Nanobody design against a Xanthomonadales DUF3606 domain-containing protein

The target is a DUF3606 domain-containing protein from Xanthomonadales, possibly a single domain of it, with the sequence: MNERRTVVSPLRMPAQSTDRIDLSSHWELTYWATQWGVSPEQIVRAVASVGTNLRLVRRECAAVRSLRV

The starting binder is a nanobody (VHH), numbered sequentially along its chain: DVQLVESGGGSVQAGGSLRLSCAASGRTLRIRSAAWFRQAPGKEREFVVAIYWSIGITSYADSVKGRFTISVDNAKDTVYLQMNSLKPEDTAVYYCAAIILGPGSSRTYRYWGLGTQVTVSS

Folding the sequences together gives this model.
């Protein structure tokens, strides 16, 4: 249903393309979850497993998604 | 300069409970994420649970869902793992890990504890 989101666009991208993933808000987590087709929980697990390097986190999420199939 | 020290391990009968603690020491800490991993003899280290508490998201391995609960106490810089309904297959060395924002830095670093033994008897 409609979120209690502010007038700030929910499509607000992370401040800029970086080599690190910063999950300071669930908007950023939701953004990456949507972009990568994974759940927020999968991203949290990936960060715990490989650290905050964006490319490594994305790769880790892709590996987990493949195992689910 | 950051140290993670686990405690609370021990032996318990199947069906029992244990609570592990992981104390972080050092300068003012800005912990972003905490996790527990475990390693049984002859096996690779496996993920147990992680939490990113500033956003309230927790991820559990399927094998522990409903039995294990991670929590944090920011005032004590301590992470806990409550383990209920323990099974012999939970026997392992349990390791705490944390992702901490470096002092005066925009970078985060991952730290590991030394591990604590958990043994679950049939």
């Amino acid at each position: 249903m409609n979120e209690r989101r502010t007038v700030v666009s929910p499509l607000r991208m992370p401040a800029q393309s970086t080599d690190r993933i910063d999950l300071s808000s669930h908007w950023e987590l939701t953004y990456w979850a949507t972009q990568w087709g994974v759940s927020p929980e999968q991203i949290v697990r990936a960060v715990a497993s490989v650290g905050t390097n964006l490319r490594l986190v994305r790769r880790e999420c892709a590996a987990v998604r493949s195992l689910r199939v | 300069d950051v140290q993670l020290v686990e405690s609370g391990g021990g032996s318990v009968q199947a069906g029992g409970s244990l609570r592990l603690s992981c104390a972080a020491s050092g300068r003012t800490l800005r912990i972003r994420s905490a996790a527990w991993f475990r390693q049984a003899p002859g096996k690779e280290r496996e993920f147990v649970v992680a939490i990113y508490w500033s956003i309230g998201i927790t991820s559990y391995a399927d094998s522990v869902k409903g039995r294990f609960t991670i929590s944090v106490d920011n005032a004590k810089d301590t992470v806990y793992l409550q383990m209920n309904s323990l099974k012999p297959e939970d026997t392992a060395v349990y390791y705490c890990a944390a992702i901490i924002l470096g002092p005066g830095s925009s970078r985060t670093y991952r730290y590991w504890g030394l591990g604590t033994q958990v043994t679950v008897s049939s």

All structures and binding effects here are computed estimates that only experiments could confirm.

The first round makes two binder mutations, R32→Y in CDR1 and R110→W in CDR3. R32 has no steady contact, while R110 hydrogen-bonds to the backbone of target A48 and S49 and rests against V50. Following these mutations, the binder is predicted to bind more weakly, and the starting design remains the baseline. The variant cannot be placed reliably on the target. Tryptophan may be too bulky and rigid to reproduce the backbone bonds, though either mutation could be responsible.

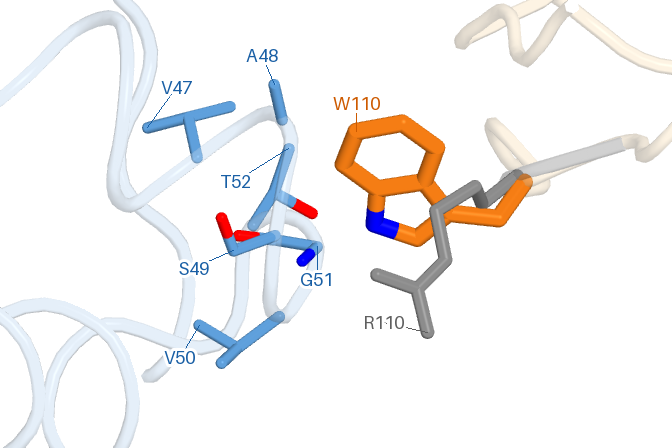
R110→W beside target V47 to T52, with the variant laid onto the earlier pose, the old side chain gray, the new one orange and target residues blue. In every panel, a dashed line is a polar contact in that particular model; only those that persist from model to model count as bonds in the text.

Round two combines R32→Y, I51→L in CDR2 and R107→S in CDR3. I51 only grazes target V44, and R107 sits near the like charge of target R20. Predicted affinity is reduced, so the baseline stays. No dependable pose emerges. Removing a repulsion should help in principle, and the sparse original contacts do not explain the loss.

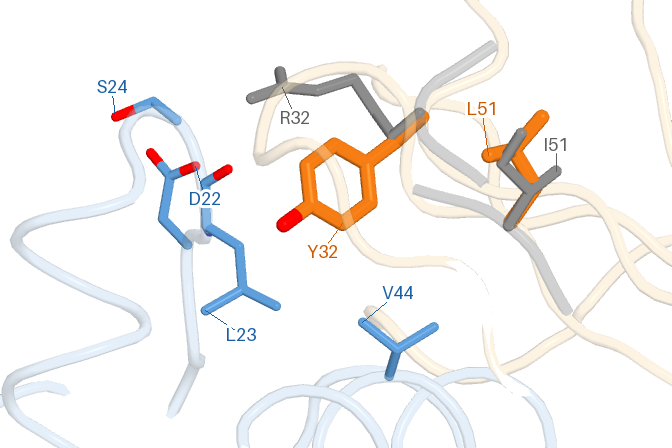
R32→Y and I51→L with target D22, L23, S24 and V44, the variant laid onto the earlier pose.

Round three tries I55→Y in CDR2 and I99→E in CDR3. I55 lies against target S25, H26 and L29, and I99 against V47, G51 and T52. If edited this way, the binder is expected to bind less strongly, and both mutations are dropped. Its placement is uncertain. Glutamate plausibly pays a price for shedding water against an uncharged patch, but its effect cannot be separated from the tyrosine's.

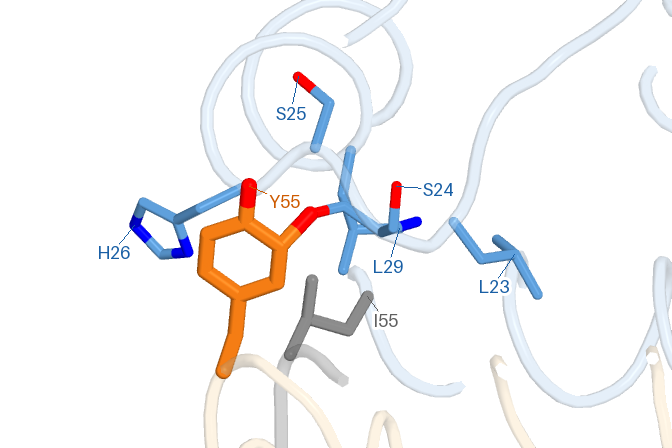
I55→Y with target L23 to H26 and L29.

Round four pairs R32→L, at a position still without steady contact, with S54→I in CDR2, where the serine brushes target L23. This form of the binder is predicted to grip less tightly and is set aside. There is no trustworthy pose to inspect. Both mutations replace polar side chains with hydrophobic ones at the interface margin, which may offer too little surface to bury them.

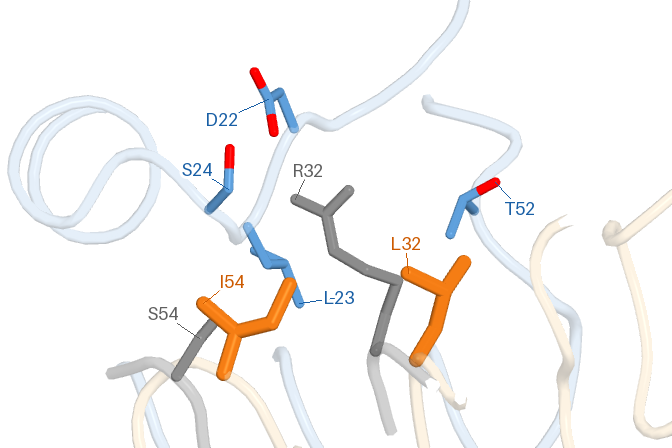
R32→L and S54→I with target D22, L23, S24 and T52.

Round five makes S59→G, R107→H and R110→K. S59, in CDR2, hydrogen-bonds to the backbone of target E41 and touches E41 and R45. The arginines lie by target R20 and A48 to V50, respectively. The model suggests that affinity is lower than before, and the baseline holds. The binding geometry is unresolved. Glycine gives up the serine hydroxyl, and lysine keeps arginine's charge without its spread of hydrogen-bond donors, so both anchors may suffer.

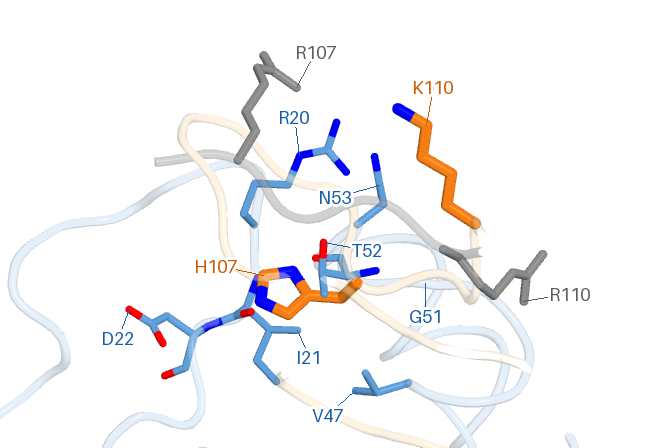
R107→H and R110→K near target R20, D22, V47, G51 and T52, the variant laid onto the earlier pose.

Round six tests R32→H, at the non-contacting CDR1 position, and I99→N, at the residue covering target V47, G51 and T52. Introducing them lowers predicted affinity, and neither is kept. The complex is again poorly defined. Asparagine is close to isoleucine in size but polar, so a loss of hydrophobic contact is a reasonable guess.

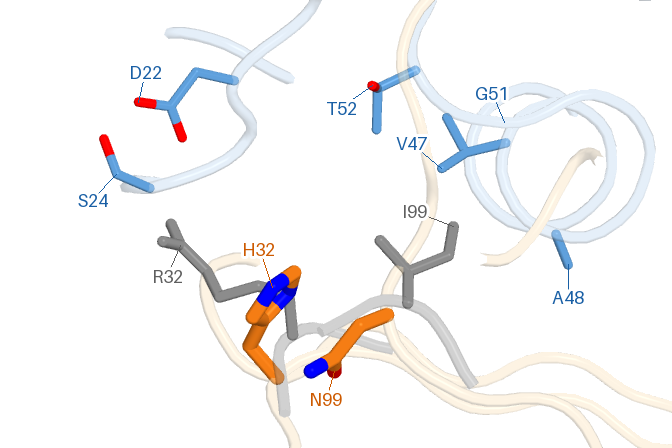
I99→N and R32→H with target D22, S24, V47, G51 and T52, the variant laid onto the earlier pose.

Round seven combines R32→H with A50→Y in CDR2 and I99→W. A50 lightly touches target V44 and A48, near the patch that I99 covers. Following these mutations, modelled binding is weaker, and the baseline is unchanged. No convincing pose is found. Two large rings may crowd the target's helix and hold the surfaces apart, although the histidine could also contribute.

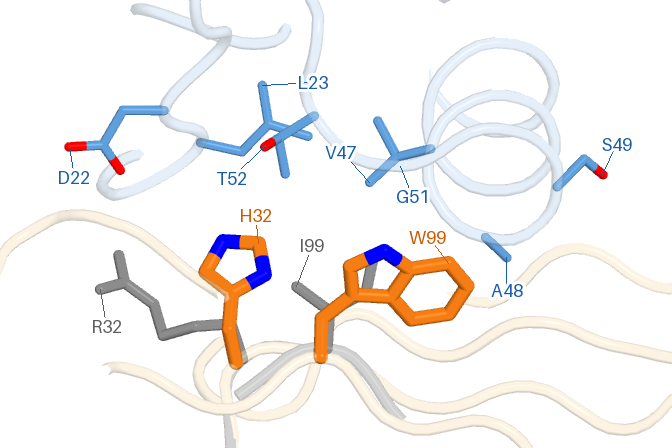
I99→W and R32→H with target D22, L23, V47, A48, G51 and T52, the variant laid onto the earlier pose.

Round eight makes Y52→S and R110→V. Y52, in CDR2, leans on target L23 and V44, and R110 supplies the backbone bonds to A48 and S49. Computed affinity is reduced, and the pair is discarded. The pose is uncertain, but the chemistry suggests two costs: serine covers little of a hydrophobic patch, and valine's side chain cannot hydrogen-bond.

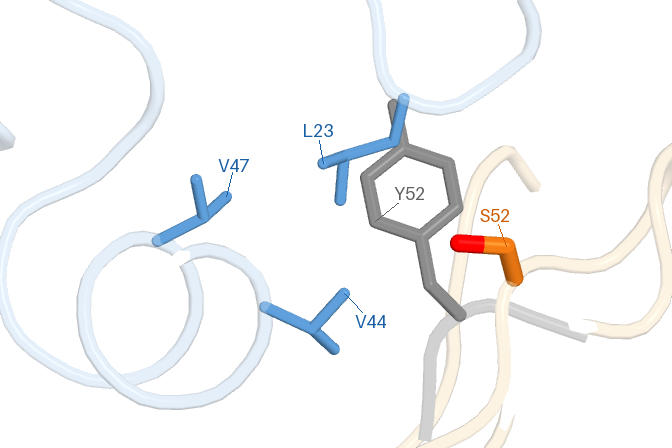
Y52→S with target L23, V44 and V47.

Round nine tries Y52→L, S106→T and R110→H. Y52 and R110 hold the contacts just described, and S106, in CDR3, has no steady partner. With these mutations, the binder is expected to bind more strongly, and the variant becomes the baseline.

L52 keeps target L23 and V44 and also reaches L29. H110 hydrogen-bonds to the backbone of target A48 and G51 and lies against V50 and G51. Binder framework residue F37 now meets target S49, while T106 stays out of contact. Leucine probably suits the aliphatic patch, and histidine may fit the end of the helix as a compact hydrogen-bonding ring. Neither is tested alone.

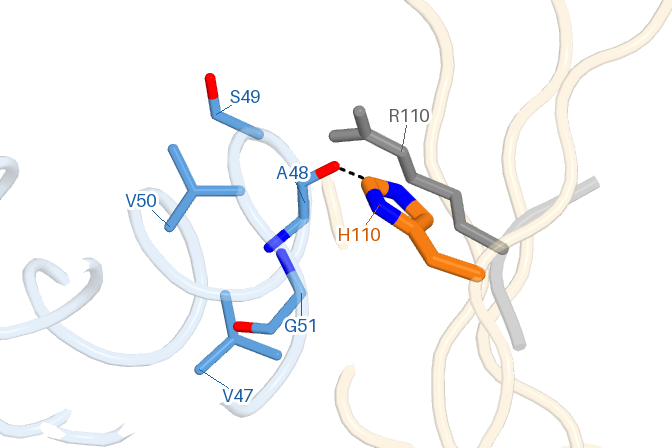
R110→H with target V47 to G51.

Round ten makes A35→G in CDR1 and I55→F. A35 grazes target A48, and in this baseline I55 contacts only target H26. The new form is predicted to grip more tightly, and both mutations carry forward. F55 spreads across target S24, S25 and H26, and G35 still skims A48. Binder A50 settles against target V44, while binder S54 loses a hydrogen bond to the L23 backbone. The flat ring likely covers this loop and helix edge better, though glycine may also let the surfaces draw closer.

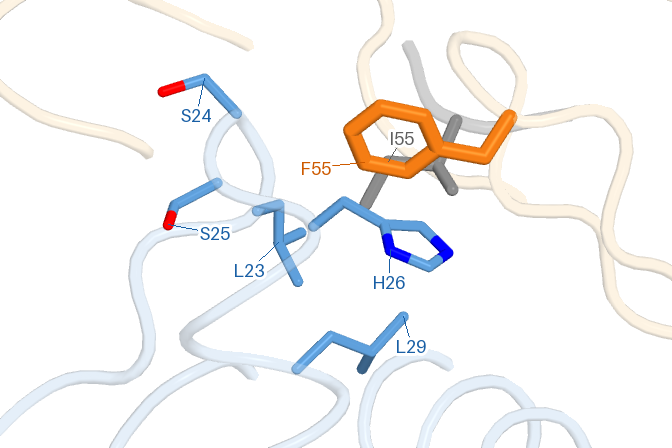
I55→F with target L23 to H26 and L29.

Round eleven pairs S33→G in CDR1 with F55→Y. S33 lightly touches target L23 and V47, and F55 covers S24 to H26. The model suggests that affinity ends up lower, so the baseline stays. Y55 hydrogen-bonds to the backbone of target D22 and S25 and touches S25, H26 and L29, but G33 has no steady contact. Binder I99 loses target T52, and H110 loses its bond to G51. The new hydrogen bonds may come at the price of a poorer fit across the interface.

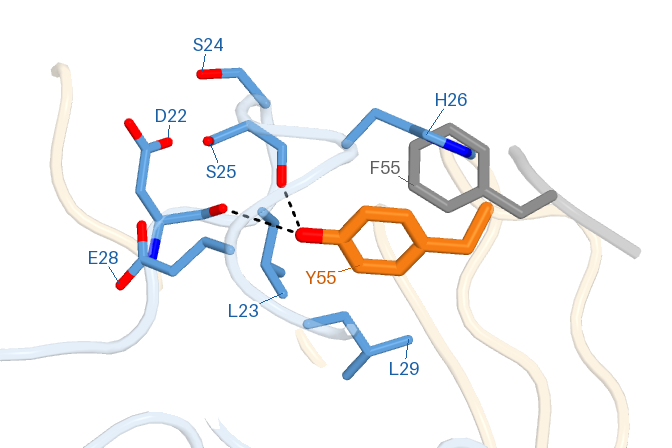
F55→Y with target D22 to H26, E28 and L29.

Round twelve tests L52→M and R107→I. L52 now contacts target L23 and V44, and R107 remains near target R20. Introducing the pair lowers predicted affinity, and it is not kept. M52 adds target V47, binder F55 gains L23, and I107 just grazes R20 without the repulsion. These contacts do not explain the decline, though ordering a flexible methionine may carry a cost.

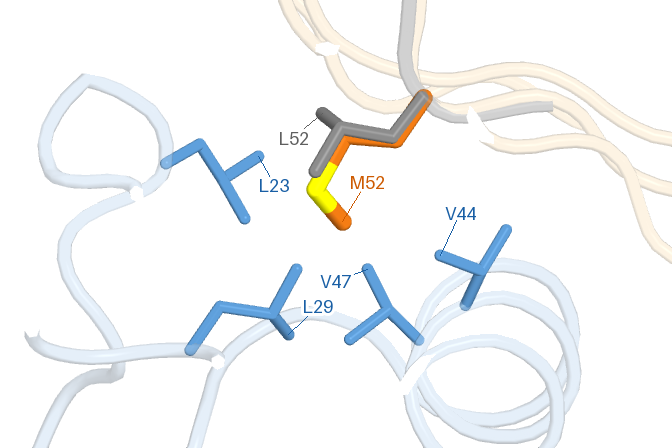
L52→M with target L23, L29, V44 and V47, the old binder laid onto the new pose.

Round thirteen makes R32→K and S33→L. In this baseline R32 rests against target S24, and S33 only brushes L23 and V47. Following these mutations, the binder is predicted to bind more strongly, and this becomes the baseline. K32 hydrogen-bonds to target S24, and L33 nestles among L23, V44, V47 and A48. Leucine appears to fill hydrophobic space that serine left open, while lysine keeps a positive charge at the rim. Their shares of the gain are unknown.

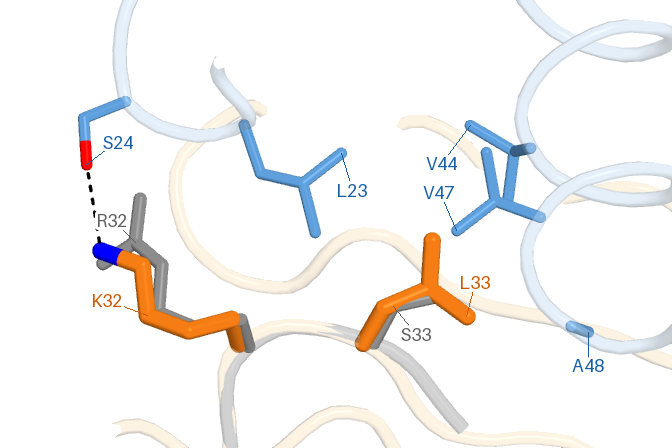
S33→L and R32→K with target L23, S24, V44, V47 and A48.

Round fourteen combines I57→S in CDR2 with I99→E. I57 lies on target P40, E41 and V44, and I99 on L23, V47, G51 and T52. Predicted affinity is sharply reduced, and the baseline stands. S57 retains only a glancing touch on V44. E99 keeps isoleucine's neighbours but puts a charge among them. Binder K32 loses its bond to S24, A50 loses V44, and H110 trades V50 for A48, while R107 moves against target R20. Lost hydrophobic cover and a poorly solvated carboxylate probably both matter.

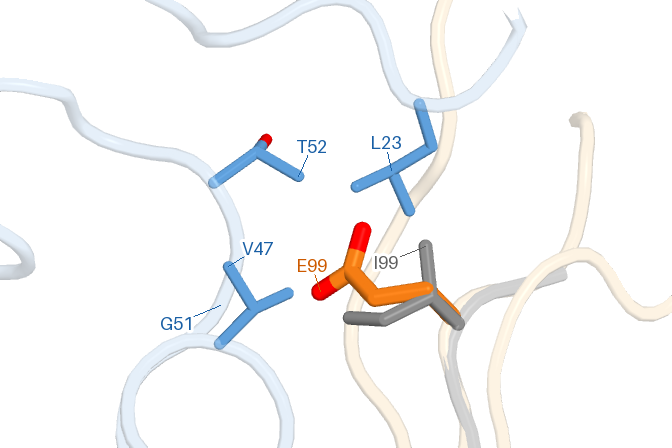
I99→E with target L23, V47, G51 and T52.

Round fifteen tries P103→L and T106→G, at CDR3 positions with no steady target contact. Edited this way, the binder is expected to bind about as strongly as before, and the baseline is retained. Neither new residue engages the target, which likely explains why this part of the loop tolerates the changes.

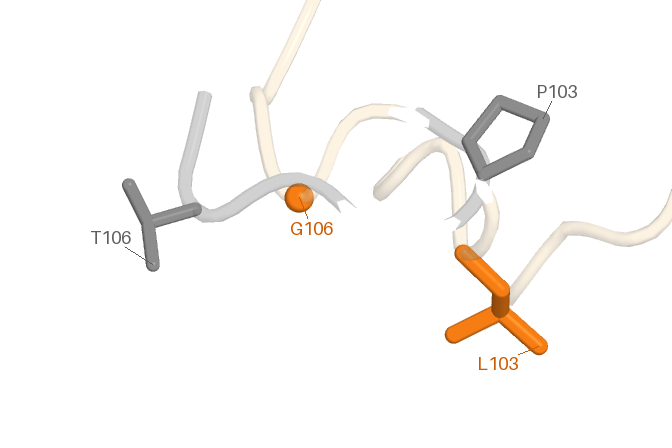
P103→L and T106→G, with no target residue close enough to be drawn.

Round sixteen makes L33→R, F55→I and H110→N. L33 sits among target L23, V44, V47 and A48, and F55 covers S24 to H26. H110 bonds to the A48 and G51 backbone and touches S49 to G51. This form is predicted to grip far less tightly and is dropped. It has no reliable pose. Arginine would bring a charge into the hydrophobic centre, and the other mutations remove rings on either side, so all three may contribute.

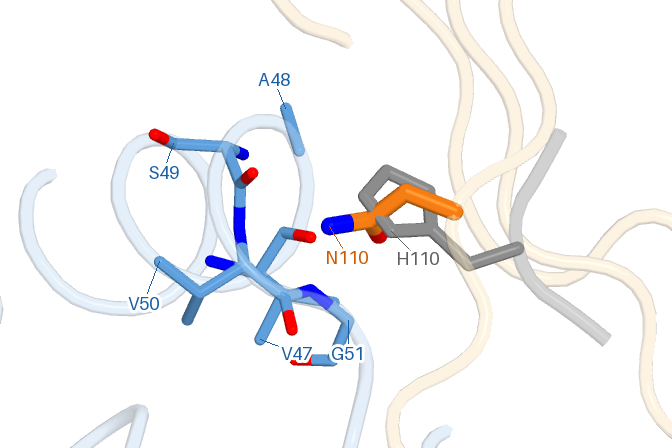
H110→N with target V47 to G51, the variant laid onto the earlier pose.

Round seventeen tests T28→N and L29→I in the binder's CDR1, where neither residue has steady contact. The model suggests that affinity stays about where it was, and the baseline is kept. Both replacements also remain clear of the target, consistent with their having little effect.

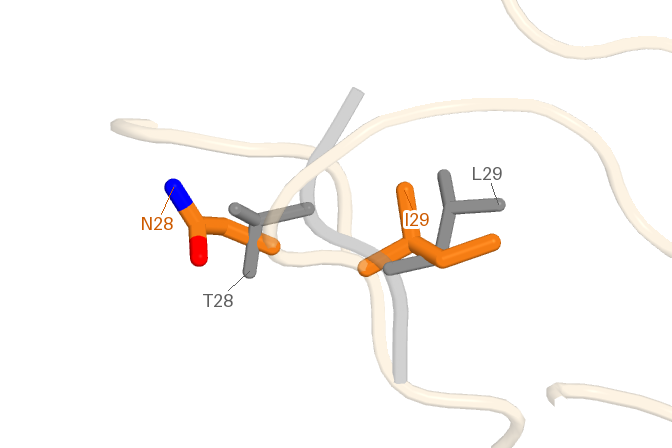
T28→N and L29→I, with no target residue near enough to be shown.

The best design is the one from round thirteen, which carries R32→K, S33→L, A35→G, Y52→L, I55→F, S106→T and R110→H. It is predicted to bind far better than the starting design, with a confidently modelled interface. Its sequence is: DVQLVESGGGSVQAGGSLRLSCAASGRTLRIKLAGWFRQAPGKEREFVVAILWSFGITSYADSVKGRFTISVDNAKDTVYLQMNSLKPEDTAVYYCAAIILGPGSTRTYHYWGLGTQVTVSS

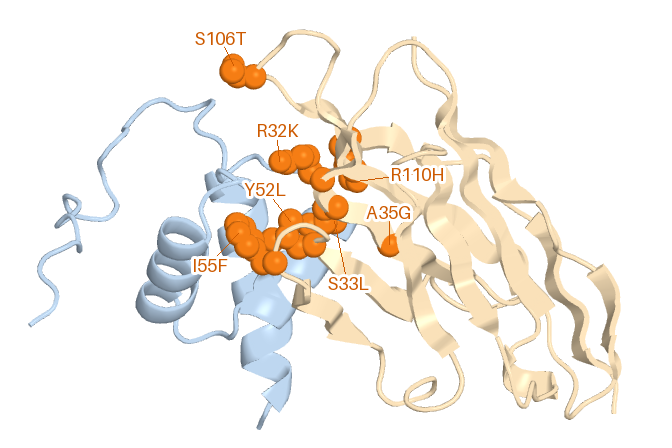
The final complex, with the target pale blue, the binder pale orange and the side chains that differ from the start as orange spheres.

The predictions favor aliphatic cover over the target's L23, V44, V47 and A48. Binder L33 sits centrally, L52 and a small A50 meet V44, I57 extends toward P40 and E41, and I99 reaches G51 and T52. Around this core, they favor phenylalanine at binder position 55 over target S24 to H26, lysine at 32 bonding to S24, and histidine at 110 bonding to the backbone of A48 and G51. Binder S59 meets target E41, and the framework aromatics F37, F47 and W112 line R45, A48 and S49.

The predictions argue against charged or small polar side chains at binder positions 33, 52, 57 and 99, and against large rings at 50, 99 and 110. Tyrosine at 55 and methionine at 52 also appear only in designs predicted to be weaker. Binder R107 still faces target R20, but no variant replacing it improves predicted binding. Positions 28, 29, 103 and 106 tolerate the changes tried. Because mutations always come in groups, these preferences are inferences about individual residues, and the best-supported choice is the combination as a whole.